Shaping a nanobody against the FAD assembly factor SdhE

This site on the bacterial FAD assembly factor SdhE posed a problem of mixed chemistry. Its helices and loops placed a nonpolar proline and phenylalanine among charged side chains and polar backbone groups. Burying nonpolar surface is generally favorable, whereas taking water from polar groups carries a cost unless they find new partners. Every structure and shift in binding described here was computed, and none was measured.

Target sequence: MNTQAPEHVDDLRRRLMYQSDHRGTKEMDIILGRFARDYVPDFSAEELADYANVLQLNDVDLYNWVTGQATPPANVVTPVLRKLLDHQPFDR

Starting nanobody sequence: QLQLVESGGGLVQAGGSLRLSCTASGSTFVMGWFRQGPGKEREFVAYIRVGDGSTYYADSVKGRFTISRDNAKNTLYLQMNSLKSEDTAVYYCAALSLLNVAKSVWGKGTRVTVSS

Predicted complex (target, then binder):
């Protein structure tokens, strides 16, 4: 159907920063926004691609995993999802 | 309103141990410890996720500090072993409830002084 050029790393980084702050609920904006500000500026291209896939996951699932209300299946956990789950959630 | 009360701080010689406590007055989904040394910014030490018991530590304390929680008493602990002068700080308990994930609740802090 469509052929698209690969997204430039800088454009991908900016898009993922934006998406992290614009999830559509206050809770997810805060959780993912804080994580993104701490990590995404320093992500490699591989980590950005991983995070892009994390952001495609269901937000209810992500919320329940981050808050400890459920455990993600082992086959879903990637290096970046692990970083998100381990990220300290407090406002400093 | 959720309140946190720390205790257990004191003076201890390098190499020694100390156990901090923090009692929460209400429901939390995560509790943790931060510390602020003289002239320094407040820094993360450890946290525990209440629902699944998962623990997370700053690199500077891994292997020396253990965070734990007594669910029945709604009390968080920090066991600090092999203390160093660099661990000297005011230690603050922190918590979040699912009612407001945006705003952490903080205790008043308990002072730990590690003498050489």
């Amino acid at each position: 159907m469509n052929t698209q050029a690969p997204e430039h790393v800088d454009d991908l980084r900016r898009r993922l920063m934006y998406q992290s702050d614009h999830r559509g609920t206050k809770e997810m904006d805060i959780i993912l926004g804080r994580f993104a500000r701490d990590y995404v500026p320093d992500f490699s291209a591989e980590e950005l691609a991983d995070y892009a896939n994390v952001l495609q996951l269901n937000d209810v699932d992500l919320y329940n995993w981050v808050t400890g209300q459920a455990t993600p299946p082992a086959n879903v956990v990637t290096p970046v999802l692990r970083k998100l789950l381990d990220h300290q959630p407090f406002d400093r | 309103q959720l309140q946190l009360v720390e205790s257990g701080g004191g003076l201890v010689q390098a190499g020694g141990s100390l156990r901090l406590s923090c009692t929460a007055s209400g429901s939390t989904f995560v509790m943790g410890w931060f510390r602020q040394g003289p002239g320094k910014e407040r820094e993360f030490v450890a946290y525990i996720r209440v629902g699944d018991g998962s623990t997370y530590y700053a690199d500077s304390v891994k292997g020396r500090f253990t965070i734990s929680r007594d669910n029945a008493k709604n009390t968080l602990y920090l066991q600090m072993n092999s203390l160093k002068s660099e661990d000297t700080a005011v230690y603050y308990c922190a918590a979040l409830s699912l009612l407001n994930v945006a705003k952490s609740v903080w205790g008043k802090g308990t002072r730990v002084t590690v003498s050489s």

Residues were numbered sequentially along each chain, without an antibody numbering scheme. Initially, binder Val30, Phe34, Tyr47, Ala94, Leu96 and Ser104 gathered around target Phe90, while binder Phe29, Arg49 and Leu98 rested against target Thr67. Each variant introduced replacements into the baseline, the best nanobody up to that point.

The Gly32→Val/Gly51→Leu/Leu96→Ile/Ala102→Gln variant was set against the starting design, and its predicted binding was far inferior. It could not be placed reliably on the target. The binder's two glycines had grazed target Phe90 and Gly68, and its Ala102 had rested on target Ile30. Added bulk may have crowded these spots, but no single replacement could be blamed.

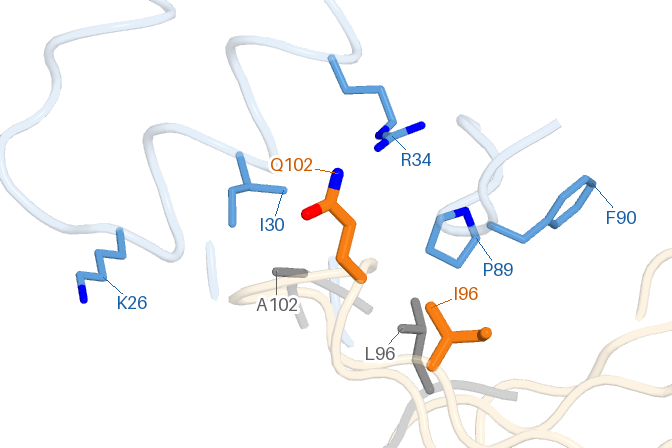
Leu96→Ile/Ala102→Gln is shown near target Ile30, Arg34, Pro89 and Phe90, with old side chains gray, new ones orange and target residues blue. In every panel, a dashed line is a polar contact in that particular model; a bond that most other predictions lack is treated as absent in the text.

Arg49→Lys was a predicted gain for binding. Lysine kept the positive charge and the hydrogen bonds to the backbone of target Val66 and Leu85, but gave up arginine's packing against target Thr67 and Gly68. Binder Tyr47 also lost contact with target His87. These losses did not explain the gain, though the smaller charged group may have fitted more comfortably. Lys49 entered the baseline.

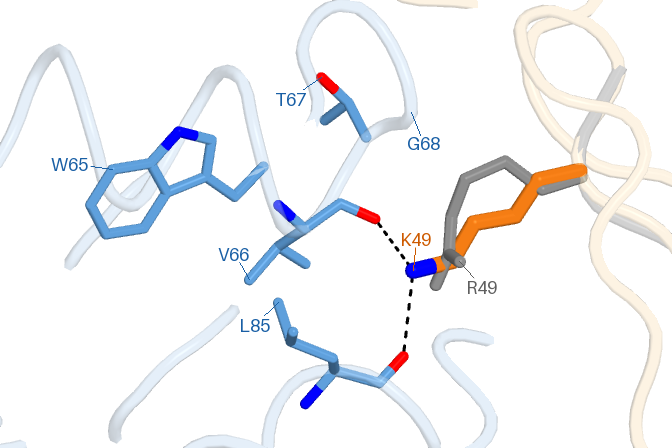
Arg49→Lys is shown with target Val66, Thr67, Gly68 and Leu85.

Carrying Met31→Gly/Asp52→Tyr/Leu98→Phe/Lys103→Ala, the modelled complex appeared far less stable than the baseline, and no dependable arrangement emerged. Binder Lys103 had formed a salt bridge with target Asp91, which alanine could not supply, and binder Leu98 had lain against target Thr67 and Gln69, where a rigid ring might have fitted poorly. The other two positions had made only glancing contact.

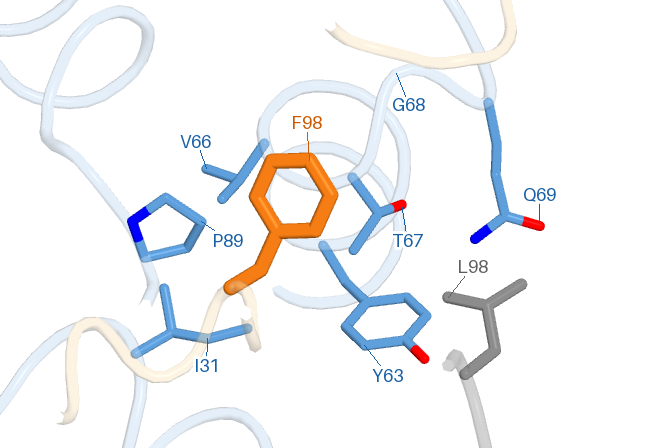
Leu98→Phe is laid onto the earlier pose near target Tyr63, Thr67 and Gln69.

With Val30→Thr/Tyr47→Met/Tyr56→Asn, the nanobody was greatly impaired in predicted binding relative to the baseline, and its position became uncertain. Binder Val30 had touched target Pro89 and Phe90, binder Tyr47 had spanned target Asp86 to Phe90, and binder Tyr56 had leaned on target Asp86. Removing two rings while adding a hydroxyl beside nonpolar groups plausibly undermined this whole patch.

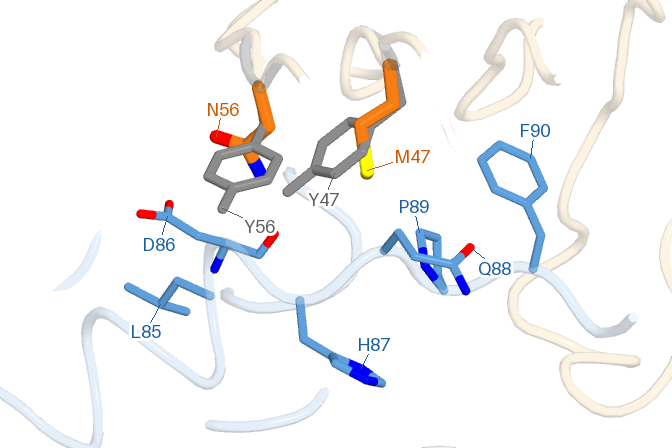
Tyr47→Met/Tyr56→Asn is superimposed on the earlier pose beside target Leu85 through Phe90.

Compared with the baseline, the Phe29→Met/Lys49→Asp/Gly51→Ser/Lys103→Glu variant was computed to bind far more weakly. It yielded no trustworthy pose, but both charge reversals were suspects. Aspartate could not donate the hydrogen bonds that binder Lys49 had given the target backbone, and glutamate at binder position 103 would have faced a like charge in target Asp91.

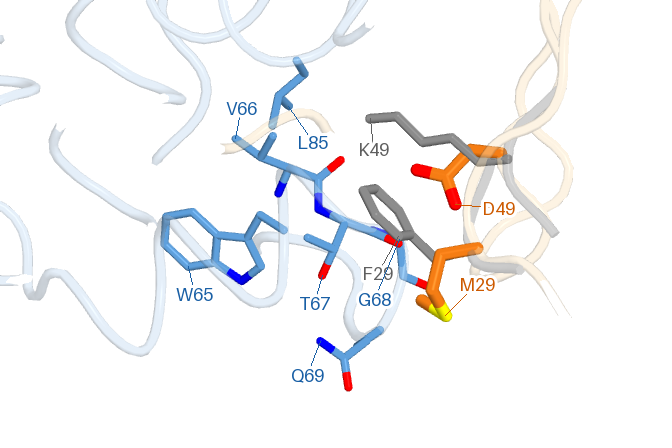
Lys49→Asp/Phe29→Met is laid onto the earlier pose near target Val66, Thr67 and Leu85.

Tyr47→Lys was a large loss for predicted binding. The tyrosine had packed along target Asp86, Gln88, Pro89 and Phe90 and hydrogen-bonded to the backbone of target Leu85 and Asp86. Lysine retained only the bond to Asp86 and the packing against Phe90. This isolated replacement suggested that a thin, charged chain could not stand in for a broad ring.

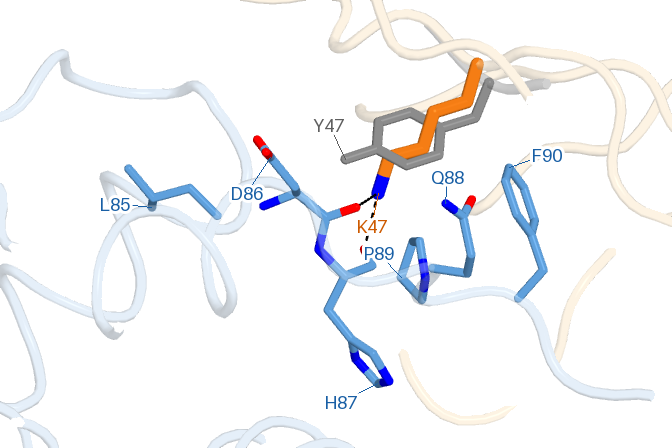
Tyr47→Lys is shown beside target Leu85 through Phe90.

With Tyr47→Phe/Gly51→Lys/Asp52→Phe/Ser104→Thr, the computed complex appeared more stable than the baseline. Binder Phe47 lacked tyrosine's hydrogen bonds but kept its packing and added target His87. Binder Lys51 lay against target Gln69 and bonded to its backbone, while binder Phe52 reached target Ala70; their predecessors had scarcely met this loop. Binder Thr104 preserved most of serine's contacts with target Phe90 and Asp91. Wider coverage probably helped, and all four replacements were carried forward.

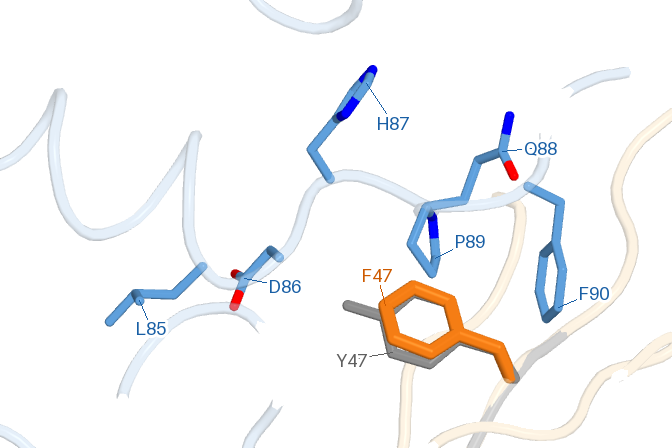
Tyr47→Phe is shown beside target Leu85 through Phe90.

Carrying Lys51→Gly/Phe52→Asp/Leu96→Lys/Thr104→Ser, the nanobody was impaired in predicted binding relative to this new baseline. The reversions gave up contacts with target Gln69 and Ala70, and binder Ser104 kept only a bond to the backbone of target Asp91. Binder Lys96 stayed against target Phe90 and traded packing on target Pro89 for a hydrogen bond to its backbone, but its own effect could not be separated.

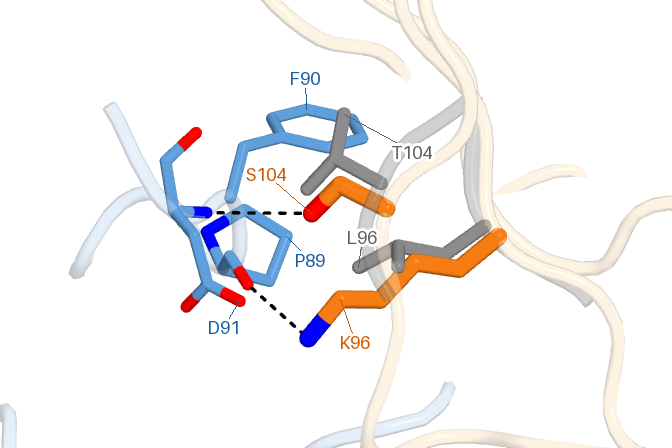
Leu96→Lys/Thr104→Ser is shown with target Pro89, Phe90 and Asp91.

The Gly32→Trp/Phe47→Tyr/Leu98→Ser/Ala102→Gln variant was weighed against the baseline, and its modelled binding proved far inferior, with no reliable placement. Binder Gly32 had sat just within reach of target Phe90, perhaps leaving no room for tryptophan. The polar serine and glutamine may also have disturbed packing against target Thr67, Gln69 and Ile30.

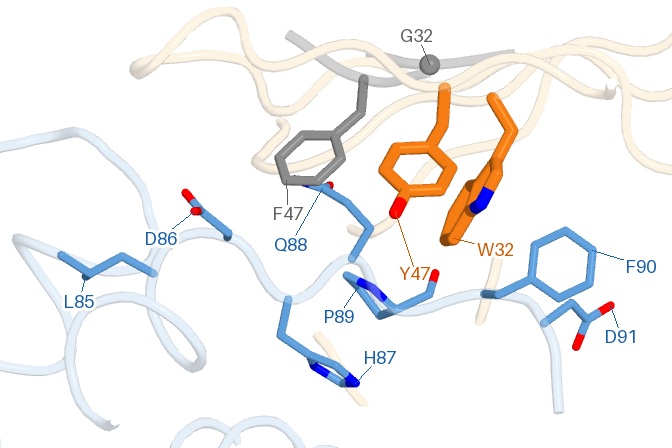
Phe47→Tyr/Gly32→Trp is shown beside target Leu85 through Asp91.

Lys51→Gly/Leu98→Arg/Thr104→Ser was a heavy predicted loss for binding. Glycine released target Gln69, arginine exchanged leucine's packing on target Thr67 and Gln69 for a hydrogen bond to target Tyr63, and binder Ala102 stopped packing on target Ile30. New contacts did appear, including a backbone bond between binder Phe52 and target Gly68, but apparently they could not compensate.

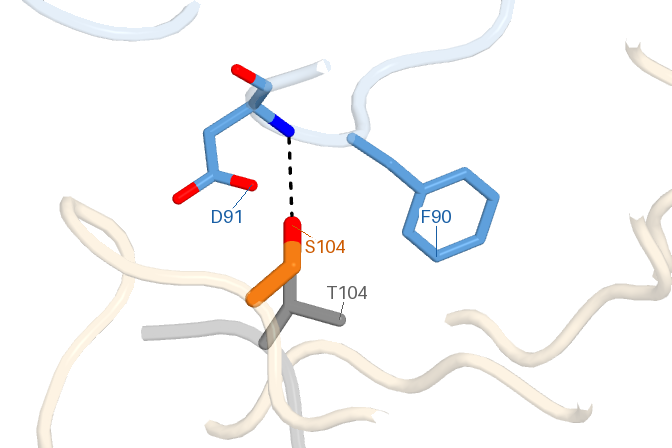
Thr104→Ser is shown with target Phe90 and Asp91.

Carrying Phe29→Tyr/Leu96→Lys/Leu99→Arg, the modelled complex appeared more stable than the baseline. Binder Tyr29 kept a ring on target Thr67, and binder Arg99, like the leucine before it, made no consistent contact. Binder Lys96 again packed against target Phe90 and bonded to the backbone of target Pro89, despite lying near the positive target Arg34. Binder Phe34 also reached target Gln88. Lys96 had already appeared in a weaker variant, so the gain could be credited only to the combination, which became the baseline.

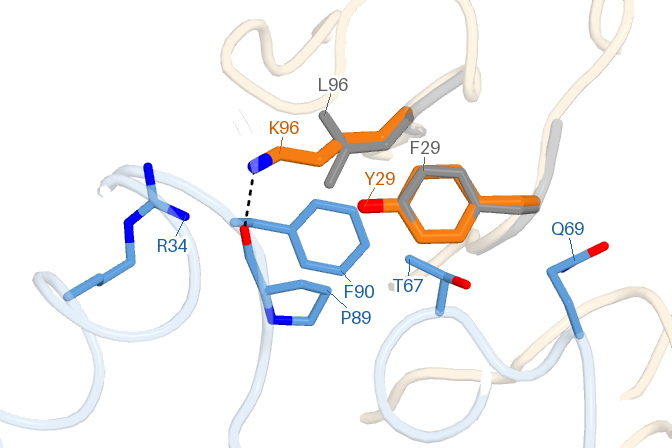
Leu96→Lys/Phe29→Tyr is shown with target Arg34, Thr67, Pro89 and Phe90.

With Lys96→Val, the nanobody was severely impaired in predicted binding relative to the baseline. Valine removed the like charge near target Arg34 and touched target Pro89 and Phe90, but lost the backbone hydrogen bond. The nanobody shifted, gaining some contacts while its Phe47 left target Asp86 and Pro89 and its Phe34 left target Gln88. Since leucine had served here earlier, valine's short, branched shape may have mattered alongside the missing bond.

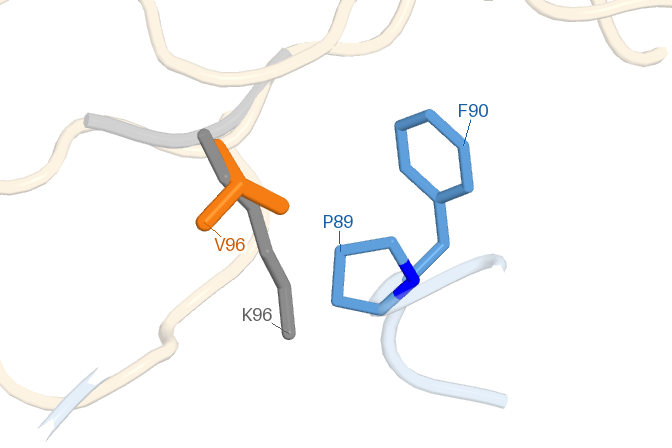
Lys96→Val is shown with target Pro89 and Phe90, the old binder laid onto the new pose.

Set against the baseline, the Val30→Met/Phe47→Trp/Lys49→Tyr/Ala102→Lys variant was far inferior in computed binding and settled into no convincing pose. Every replacement added bulk at an existing contact, so crowding was a reasonable inference. Tyrosine was also unlikely to reproduce the bonds that binder Lys49 now made to the backbone of target Trp65, Val66 and Leu85.

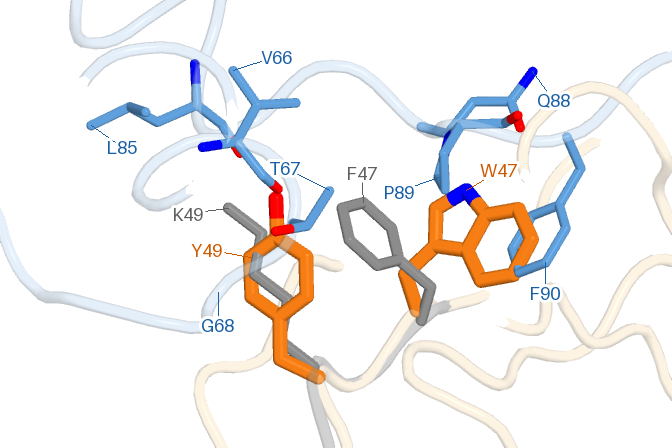
Phe47→Trp/Lys49→Tyr is laid onto the earlier pose near target Val66, Leu85, Pro89 and Phe90.

Phe47→Tyr/Lys49→Arg/Lys96→Leu/Leu98→Arg was a large predicted loss for binding. Binder Tyr47 packed over less of the loop than phenylalanine had, binder Arg49 traded backbone bonds with target Trp65 and Val66 for target His87, and binder Leu96 could not hydrogen-bond to target Pro89. Binder Arg98 engaged target Tyr63 and Gln69 but left target Thr67. The damage may have been spread across several positions.

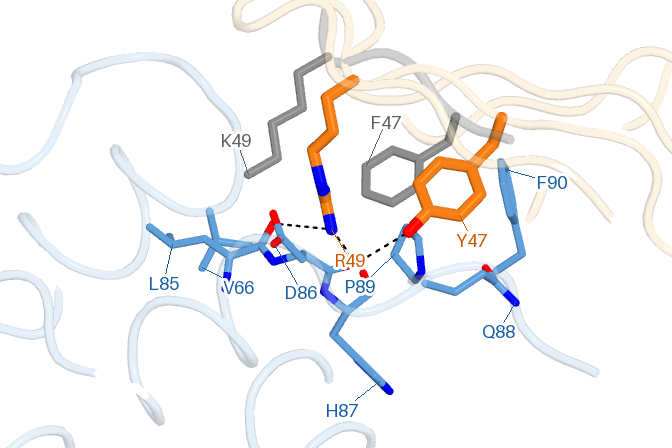
Phe47→Tyr/Lys49→Arg is shown with target Val66 and Leu85 through Phe90.

With Tyr29→Phe/Phe47→Leu/Tyr56→Arg/Thr104→Ser, the predicted complex appeared much less stable than the baseline. Binder Leu47 reached only target Gln88, and binder Ser104 merely brushed target Pro89, Phe90 and Asp91. Binder Phe29 stayed on target Thr67, and binder Arg56 gained a bond to the backbone of target Asp86. The thinner packing around target Phe90 seemed the likeliest cause.

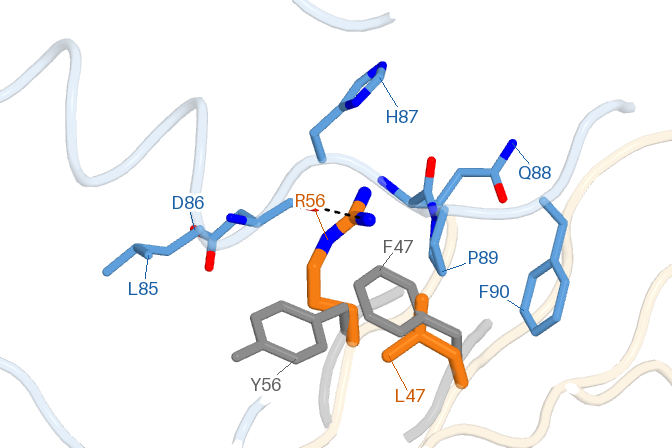
Phe47→Leu/Tyr56→Arg is shown beside target Leu85 through Phe90.

Carrying Val30→Ala/Lys51→Asp/Ala95→Ser/Thr104→Tyr, the nanobody was expected to bind far more poorly than the baseline and could not be positioned with confidence. Binder Val30 and Thr104 had both packed against target Phe90, so shrinking one and enlarging the other may have spoiled that fit. The short aspartate might also have missed target Gln69, which binder Lys51 had touched.

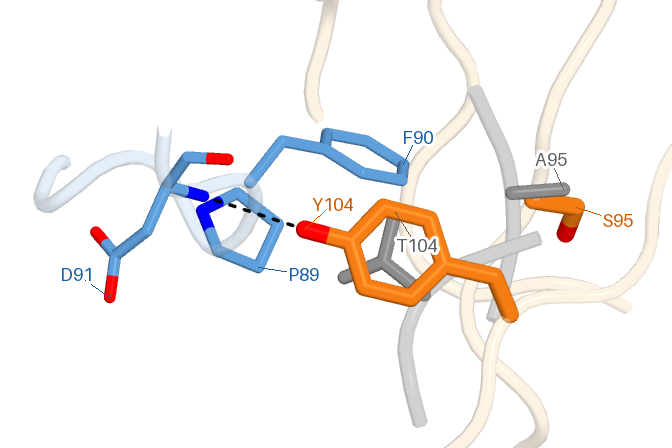
Thr104→Tyr/Ala95→Ser is shown with target Pro89, Phe90 and Asp91.

The Tyr29→Phe/Phe47→Tyr/Thr104→Ser variant was compared with the baseline, and its predicted binding was inferior. Binder Phe29 still met target Thr67, and binder Tyr47 kept the ring's packing while adding bonds to the backbone of target Leu85, Asp86 and His87. Binder Ser104 gained a bond to target Asp91 but lost packing on target Phe90. That loss may have mattered, although the contacts gave no clear explanation. Extra hydrogen bonds were evidently no guarantee of improvement.

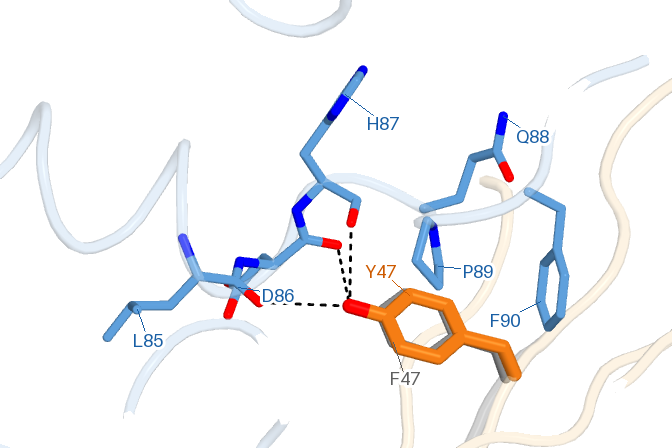
Phe47→Tyr is shown beside target Leu85 through Phe90.

Tyr29→Glu was a major loss for modelled binding. Tyrosine had rested on target Thr67, whereas glutamate only skimmed that area, and binder Leu98 lost its contact with target Gln69. A new salt bridge between binder Lys96 and target Asp91, and added packing by binder Val101, did not offset this. Position 29 seemed better served by a neutral ring than by a carboxylate, which is costly to remove from water.

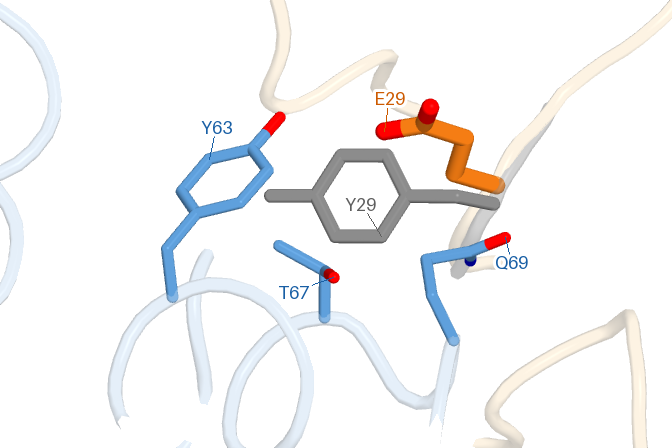
Tyr29→Glu is shown with target Tyr63, Thr67 and Gln69.

The best design overall carried Phe29→Tyr/Tyr47→Phe/Arg49→Lys/Gly51→Lys/Asp52→Phe/Leu96→Lys/Leu99→Arg/Ser104→Thr. It was predicted to bind far better than the starting nanobody, and its interface was modelled with confidence.

Final sequence: QLQLVESGGGLVQAGGSLRLSCTASGSTYVMGWFRQGPGKEREFVAFIKVKFGSTYYADSVKGRFTISRDNAKNTLYLQMNSLKSEDTAVYYCAAKSLRNVAKTVWGKGTRVTVSS

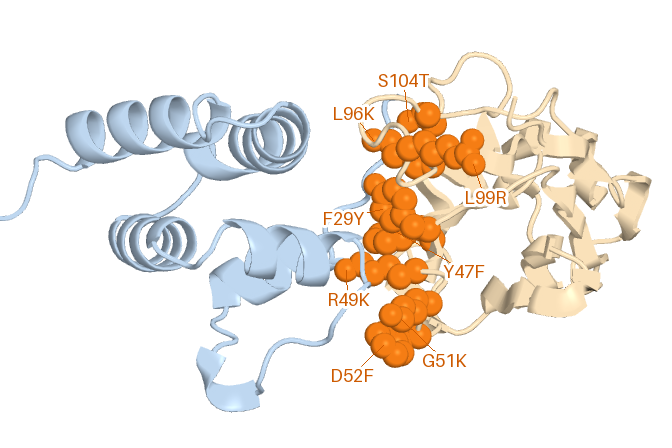
The whole final complex is shown with the target pale blue, the binder pale orange and side chains that differ from the start as orange spheres.

The predictions favored a binder that enclosed target Pro89 and Phe90 while also holding the target loop around Gln69. Binder position 47 called for an aromatic ring, with phenylalanine in the best combination and tyrosine workable. Position 49 did best with lysine, bonding to the target backbone, and position 29 with a ring on target Thr67. Position 96 suited a side chain longer than valine, with lysine offering both packing and a hydrogen bond. Binder Val30, Phe34, Ala94 and Thr104 completed the enclosure, while binder Lys51, Phe52 and Leu98 covered target Thr67, Gln69 and Ala70, though none of these was tested alone.

The predictions most clearly disfavored lysine at binder position 47, valine at 96 and glutamate at 29. Evidence from combined replacements also argued against enlarging binder Gly32 or Ala102, replacing Leu98, or reversing the charge of Lys49 or Lys103. On the whole, they favored preserving close packing over trading it for additional polar contacts.